Changing a minibinder against lysozyme

The target is lysozyme: MNKDKLREEIAEDEGCKFEIYLDHLGLPTYGIGHLVVEGDPEYGQPVGTSVDEERVRQVFNLDIAVTIEDCKILFDGFDDYPEECQHILANMMFNMGRPRLSKFVGMKSGIYAKDWNRAADEMVDSRWYDQVTNRAKRLVARMRALSEAE

The starting minibinder is: MSLEEEVQVLAERQAMQFKRGAEESGDEFSDEEFDQAVDYYAELYRKALEEILEEAEEEEEAKQ

Here is the predicted structure of the unmutated complex.
Amino acid sequence: MNKDKLREEIAEDEGCKFEIYLDHLGLPTYGIGHLVVEGDPEYGQPVGTSVDEERVRQVFNLDIAVTIEDCKILFDGFDDYPEECQHILANMMFNMGRPRLSKFVGMKSGIYAKDWNRAADEMVDSRWYDQVTNRAKRLVARMRALSEAE
Amino acid sequence: MSLEEEVQVLAERQAMQFKRGAEESGDEFSDEEFDQAVDYYAELYRKALEEILEEAEEEEEAKQ
Repeated sequence: MNKDKLREEIAEDEGCKFEIYLDHLGLPTYGIGHLVVEGDPEYGQPVGTSVDEERVRQVFNLDIAVTIEDCKILFDGFDDYPEECQHILANMMFNMGRPRLSKFVGMKSGIYAKDWNRAADEMVDSRWYDQVTNRAKRLVARMRALSEAE
Repeated sequence: MSLEEEVQVLAERQAMQFKRGAEESGDEFSDEEFDQAVDYYAELYRKALEEILEEAEEEEEAKQ
């Protein structure tokens, strides 16, 4: 796994704002998809309040580390997967979380069998694919490309 | 804010998102399951912080 590349890819897909904004559910968020909760210094501050770039970077690094650990729990043998597969799964995990990603049993079976086209077909056959279509199309194409790499 | 307080806040955030994901998938999610998710993510965040601190310490020592 290339953590620098993963960070760049996820930051591009999620977007990065150094201020408090509302996510697609209307919830206060800052940085790279980091939800504001009670206990945060940002809690209760208005949309548009500036957030320090170092804080954004620090919380993103932690969130990525936790995302990778969730991948290791959900996917047996994750550390031995092709690097590109690891990046695809980490991106999906960061986006939807472990409960939603756990429902991709057909994708998991495809990955275990190294049937990358089956895994990609199962990614397309999902509510996630319909919800984040452009991001999902890129990740599906990357998954299919593994069938040509051997 | 202490390191453990930061870990707790990060973990509660992840547990909230986990709960929302489970409920969106049609599962009920109890207060006990929420507390378990908080404990789980707290351990993950603690480990992540320890690794980051160790890497920073190793880099500083390598400069000496």

Every structure and every effect on binding described here is computed rather than measured.

With p.Glu6Leu/Leu10Phe/Arg13Pro in the starting binder, is binding tightened or loosened?

Result: Greatly loosened, by the prediction. The binder loses Glu6's salt bridge to target Arg55 and Arg13's hydrogen bond to target His34, and proline probably strains the first helix. Phe10 gains packing against target Val59 and Leu62, but the starting design remains the template, the best design so far on which changes are made.

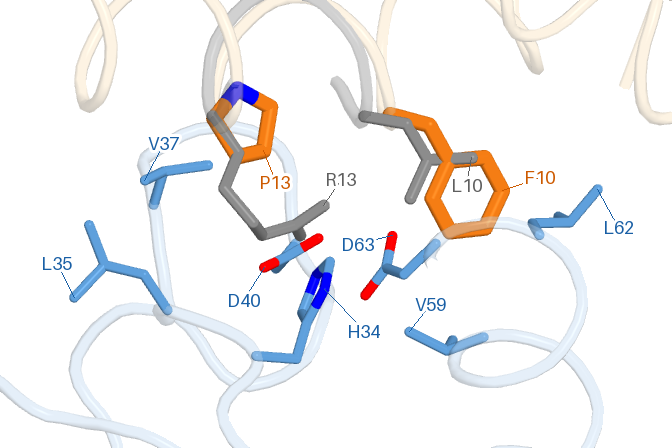
Changes p.Arg13Pro/Leu10Phe near target His34, Val37 and Leu62, with old side chains gray, new ones orange and target residues blue. Here and below, any dashes link polar atoms that lie close in one sampled model; only those that persist from model to model count as bonds in the text.

Suppose p.Arg20Ala/Glu24Arg/Asp27Asn were present. Would this become a poorer binder?

Result: Yes, a poorer one is predicted. Binder Asn27 cannot keep aspartate's salt bridge to target Lys103, and Arg24 puts positive charge beside target Arg100. This basic patch seems to prefer acidic partners.

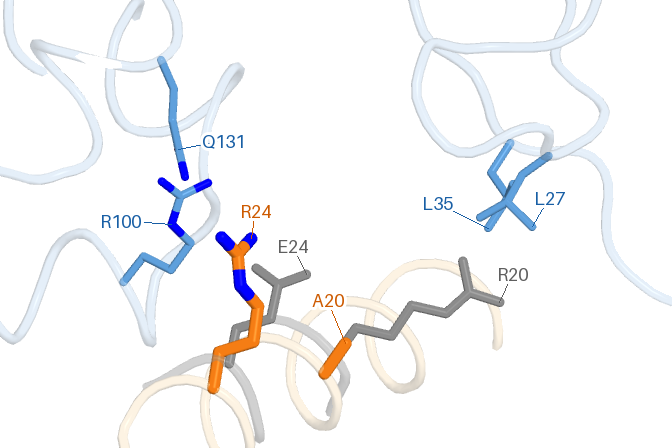
Changes p.Glu24Arg/Arg20Ala with target Leu27, Leu35 and Arg100.

Is binding impaired by p.Val9Trp/Asp27Ser/Tyr45Glu?

Result: Yes, severely in the model, which finds no reliable placement. The template's Tyr45 lies against target Leu62 and Val66 and hydrogen bonds to Asp63. Glutamate could repel that aspartate, while Ser27 removes the charge that pairs with target Lys103.

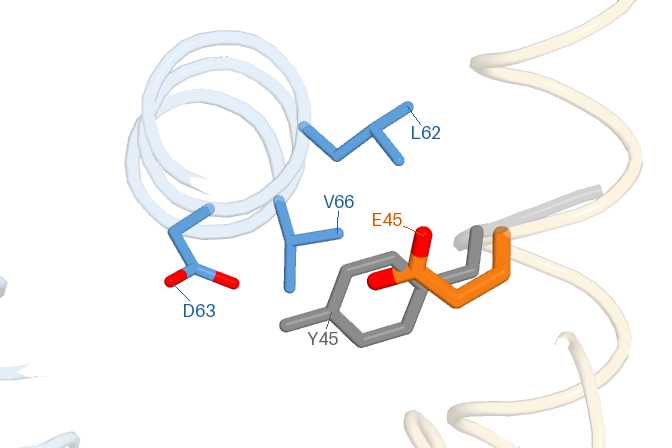
Change p.Tyr45Glu laid onto the template's pose, with target Leu62, Asp63 and Val66.

Does the p.Leu10Ala/Arg13Ala/Leu44Val variant outperform the template?

Result: No, it is predicted to underperform badly. Binder Ala13 retains target Val37 but lets go of His34 and Leu35, and Ala10 makes no lasting contact. Val44 still reaches target Val66 and Glu69, so thinner packing along the first helix may be the cost.

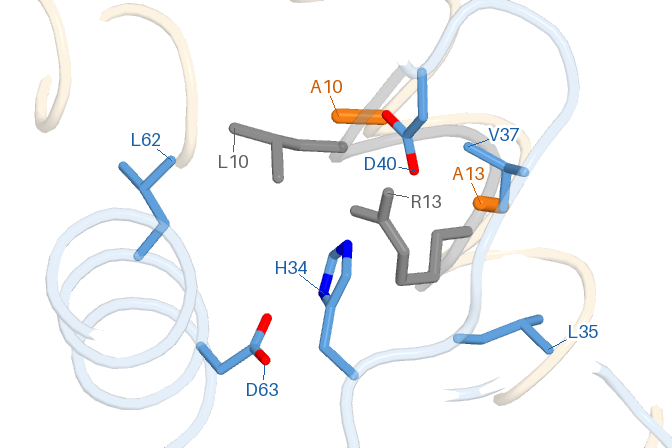
Changes p.Arg13Ala/Leu10Ala with target His34, Leu35, Val37 and Leu62.

With p.Glu6Tyr/Arg13Tyr/Ile52Tyr, is binding tightened or loosened?

Result: Loosened, by the look of the model. Binder Tyr13 keeps arginine's packing and hydrogen bonds to the backbone of target Gly33. The other new tyrosines only graze the surface, giving up the salt bridge to target Arg55 and packing against target Leu62.

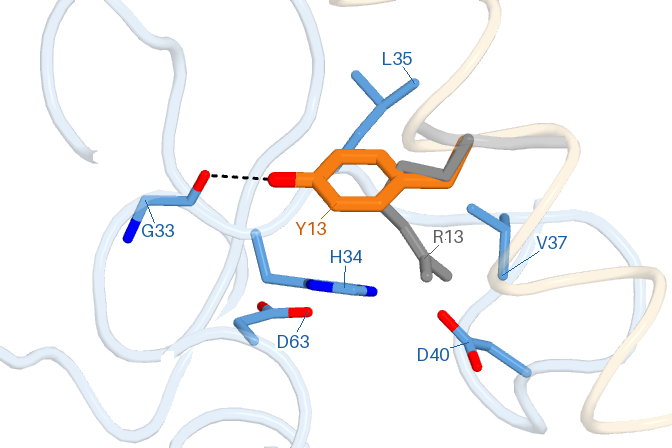
Change p.Arg13Tyr with target Gly33, His34, Leu35 and Val37.

Suppose the binder carried p.Gln17Met/Phe18Tyr/Tyr45Arg. Would it be poorer?

Result: Yes, far poorer in the prediction, with no dependable pose. Arginine might pair with target Asp63, but is probably a poor substitute for a ring against target Leu62 and Val66.

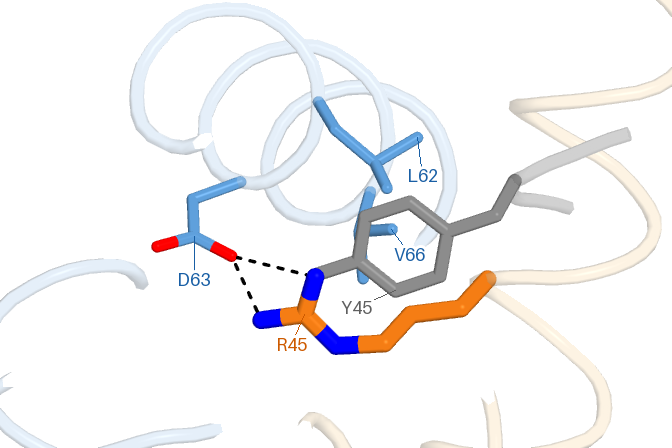
Change p.Tyr45Arg with target Leu62, Asp63 and Val66.

Is binding impaired by p.Arg13Phe/Gln17Glu/Tyr45Arg?

Result: Yes, predicted binding falls sharply. The docking is uncertain, but the binder has given up its Tyr45 ring, and phenylalanine cannot supply Arg13's hydrogen bond to target His34.

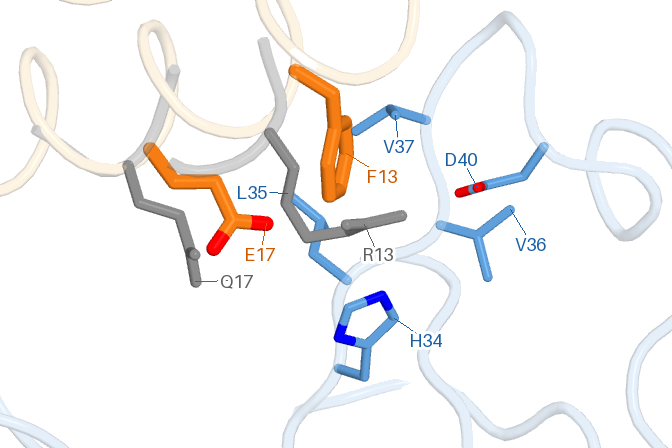
Changes p.Arg13Phe/Gln17Glu laid onto the template's pose, with target His34, Leu35 and Val37.

Is it fair to say that p.Glu24Asn/Tyr41Pro/Leu49Phe outperforms the template?

Result: No, it is computed to do far worse, without a convincing placement. The template's Tyr41 rests on target Val66 and hydrogen bonds to Asp70. Proline removes that side chain and may kink the second helix.

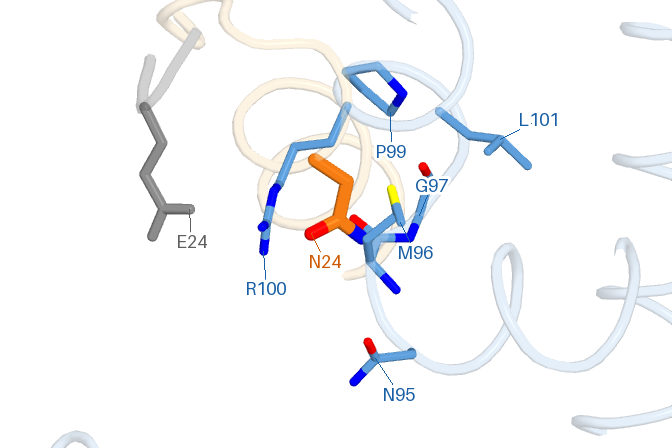
Change p.Glu24Asn laid onto the template's pose, with target Pro99 and Arg100.

With p.Arg20Met/Asp27Tyr/Tyr45Trp, is binding tightened or loosened?

Result: Much loosened in the model, and the pose is unresolved. Tryptophan is aromatic but bulkier than tyrosine and lacks its hydroxyl for target Asp63. Losing the binder's acid opposite target Lys103 may also matter.

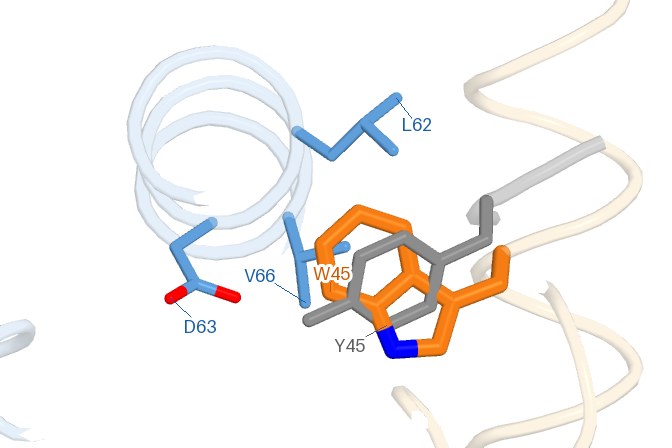
Change p.Tyr45Trp with target Leu62, Asp63 and Val66.

Suppose p.Met1Gln/Val9Thr/Glu24Asp were present. Would the binder be poorer?

Result: No, it is predicted to be better. Binder Asp24 forms a salt bridge with target Arg100, which the longer glutamate only brushes. Gln1 trades packing against target Pro41 for a hydrogen bond to the Gly39 backbone, and Thr9 keeps valine's contacts with target Gly39 and Asp40. The new polar pairings plausibly help, though none is isolated. All three changes enter the template.

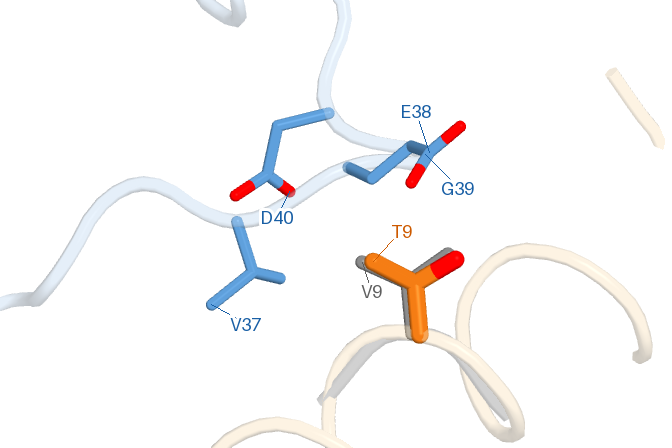
Change p.Val9Thr with target Gly39 and Asp40.

Is binding impaired by p.Gln17Phe/Asp24Asn/Tyr45His?

Result: Yes, modelled binding is impaired. Binder His45 keeps only target Val66, and Asn24 loses the bridge to target Arg100. The binder shifts, letting its Asp27 reach that arginine while its Glu6 parts from target Arg55.

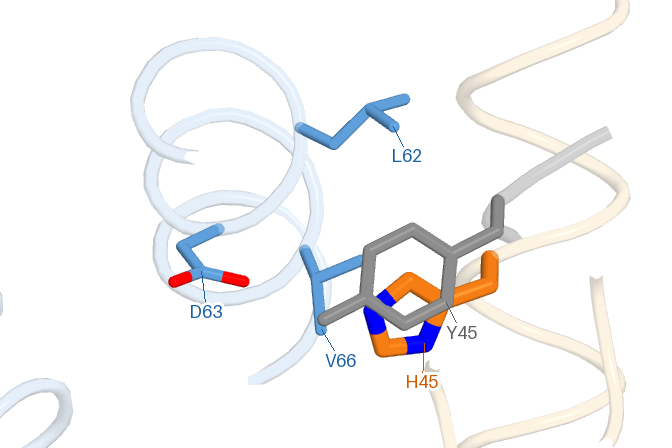
Change p.Tyr45His with target Leu62, Asp63 and Val66.

Does p.Glu6Asp/Ala22Pro/Tyr45Met outperform the template?

Result: No, it falls far short in the prediction and cannot be placed with confidence. Methionine lacks tyrosine's hydroxyl for target Asp63, and proline may distort the helix where binder Ala22 meets target Pro99.

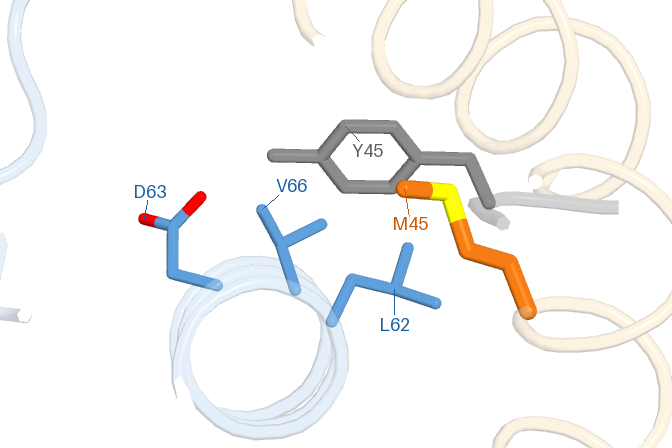
Change p.Tyr45Met with target Leu62, Asp63 and Val66.

With p.Arg13Ala/Tyr40Glu/Ile52Met, is binding tightened or loosened?

Result: Tightened, according to the model. Binder Ala13 keeps only target Val37, surrendering hydrogen bonds and the salt bridge that this template's arginine makes with target Asp40. Glu40 loses tyrosine's hydrogen bonds to target Asp70 and Arg98, while Met52 stays against target Leu62.

Elsewhere, binder Thr9 gains a hydrogen bond to target Asp40, and binder Leu10 and Met16 settle against target Val59 and Leu35. Perhaps the helix seats better. Alanine at 13 also appears in the much poorer variant lacking Leu10, so its value may depend on its neighbours. All three changes enter the template.

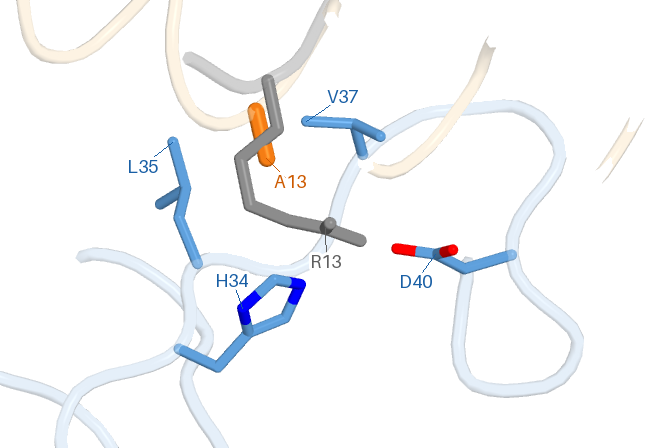
Change p.Arg13Ala with target His34, Leu35, Val37 and Asp40.

Suppose p.Asp27Leu/Tyr41Ile/Leu44Lys were added. Would the binder be poorer?

Result: Yes, a much poorer one is predicted, with no trustworthy pose. The changes remove the binder's polar partners for target Lys103 and Asp70, and put a charge where Leu44 covers target Val66. Any of these could contribute.

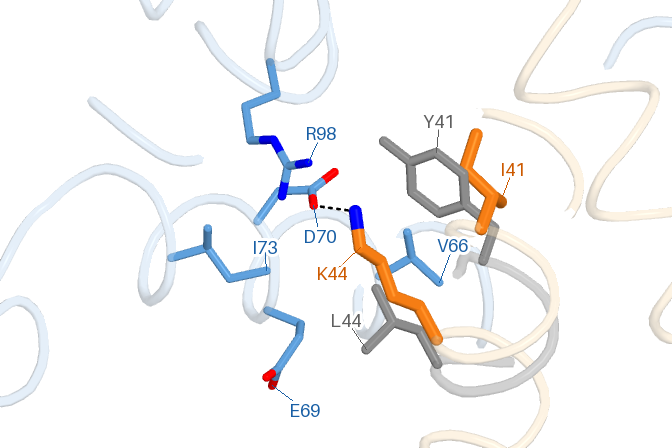
Changes p.Leu44Lys/Tyr41Ile with target Val66, Glu69 and Asp70.

Is binding impaired by p.Leu10Asn/Glu40Asp/Tyr45Val?

Result: Yes, it is expected to be. Binder Val45 still touches target Leu62 but loses Val66 and Asp63, as might be expected of a short side chain without a hydroxyl. Asn10 exchanges target Val59 for Leu62, and binder Asp40 finds no steady partner.

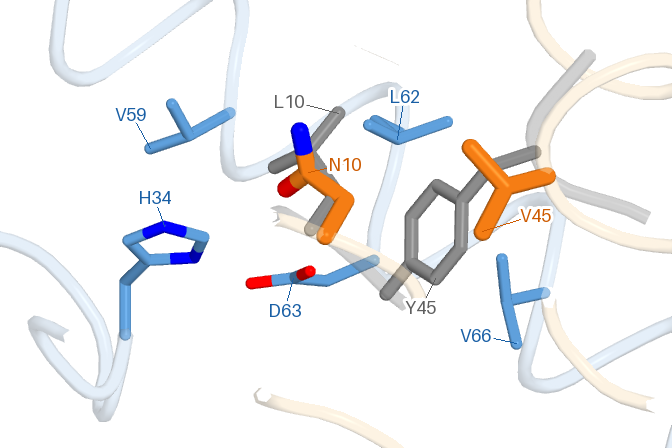
Changes p.Tyr45Val/Leu10Asn with target Val59, Leu62, Asp63 and Val66.

Is it fair to say that p.Gln14Arg/Tyr45Ile/Lys47Arg outperforms the template?

Result: No, its computed binding is far worse and its placement unclear. Arginine could in principle keep binder Lys47's salt bridge to target Glu69, but isoleucine cannot hydrogen bond to target Asp63, and binder Arg14 may crowd the interface.

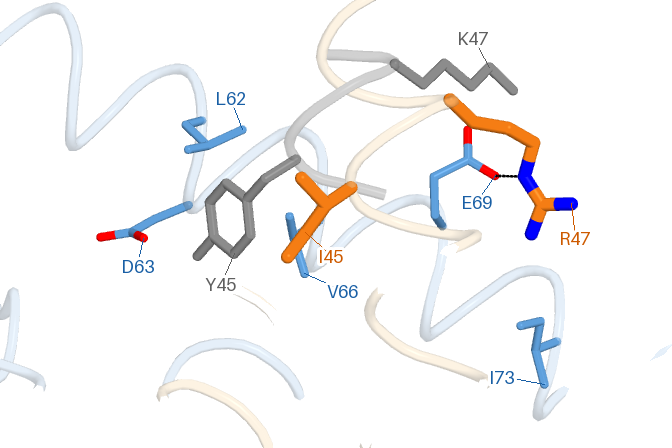
Changes p.Tyr45Ile/Lys47Arg with target Leu62, Asp63, Val66 and Glu69.

With p.Leu44Met/Tyr45Lys/Leu49Asn, is binding tightened or loosened?

Result: Greatly loosened, by the prediction. Binder Met44 and Lys45 keep the old packing partners, and the lysine even forms a salt bridge with target Asp63. However, Asn49 only skims target Leu62, and binder Thr9, Met16 and Arg20 lose contacts. These losses may only partly explain so large a drop.

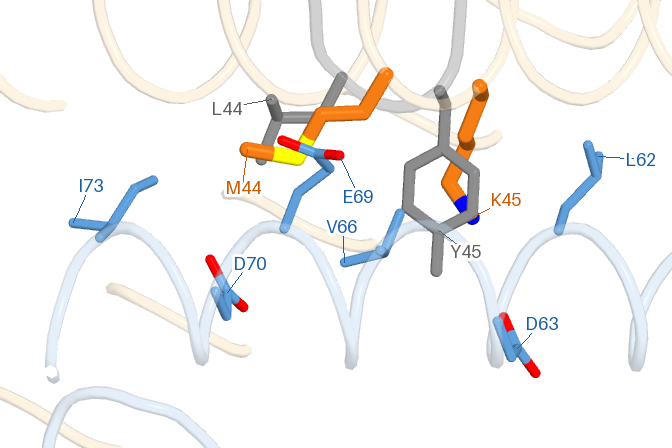
Changes p.Tyr45Lys/Leu44Met with target Leu62, Asp63, Val66 and Glu69.

The best design carries p.Met1Gln/Val9Thr/Arg13Ala/Glu24Asp/Tyr40Glu/Ile52Met. Its interface is confidently modelled, and it is predicted to bind far better than the start: QSLEEEVQTLAEAQAMQFKRGAEDSGDEFSDEEFDQAVDEYAELYRKALEEMLEEAEEEEEAKQ

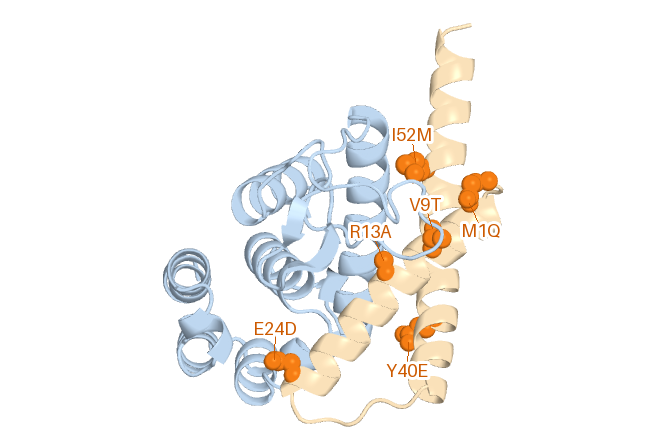
The final complex, with the target pale blue, the binder pale orange and side chains that differ from the start as orange spheres.

The predictions favor a second helix that covers target Leu62 and Val66 with binder Tyr41, Leu44, Tyr45, Leu49 and Met52. Tyrosine seems to suit this surface because its ring packs while its hydroxyl reaches an acid: target Asp70 for Tyr41, and target Asp63 for Tyr45. Every variant replacing either fares worse, though always alongside other changes.

Along the first helix, they favor small side chains at binder Thr9 and Ala13, next to target Asp40 and Val37, with hydrophobic Leu10, Met16 and Phe18 against target Val59, Leu35 and Pro99. Matching charges complete the interface: binder Glu6 with target Arg55, Asp24 with target Arg100 and Arg127, Asp27 with target Lys103, and Lys47 with target Glu69.

They disfavor variants with proline inside a helix, polar replacements in the hydrophobic patch, or neutral or positive residues in place of those binder acids. Not every polar contact needs keeping, however, since the best predicted design does without the starting binder's Arg13 and Tyr40.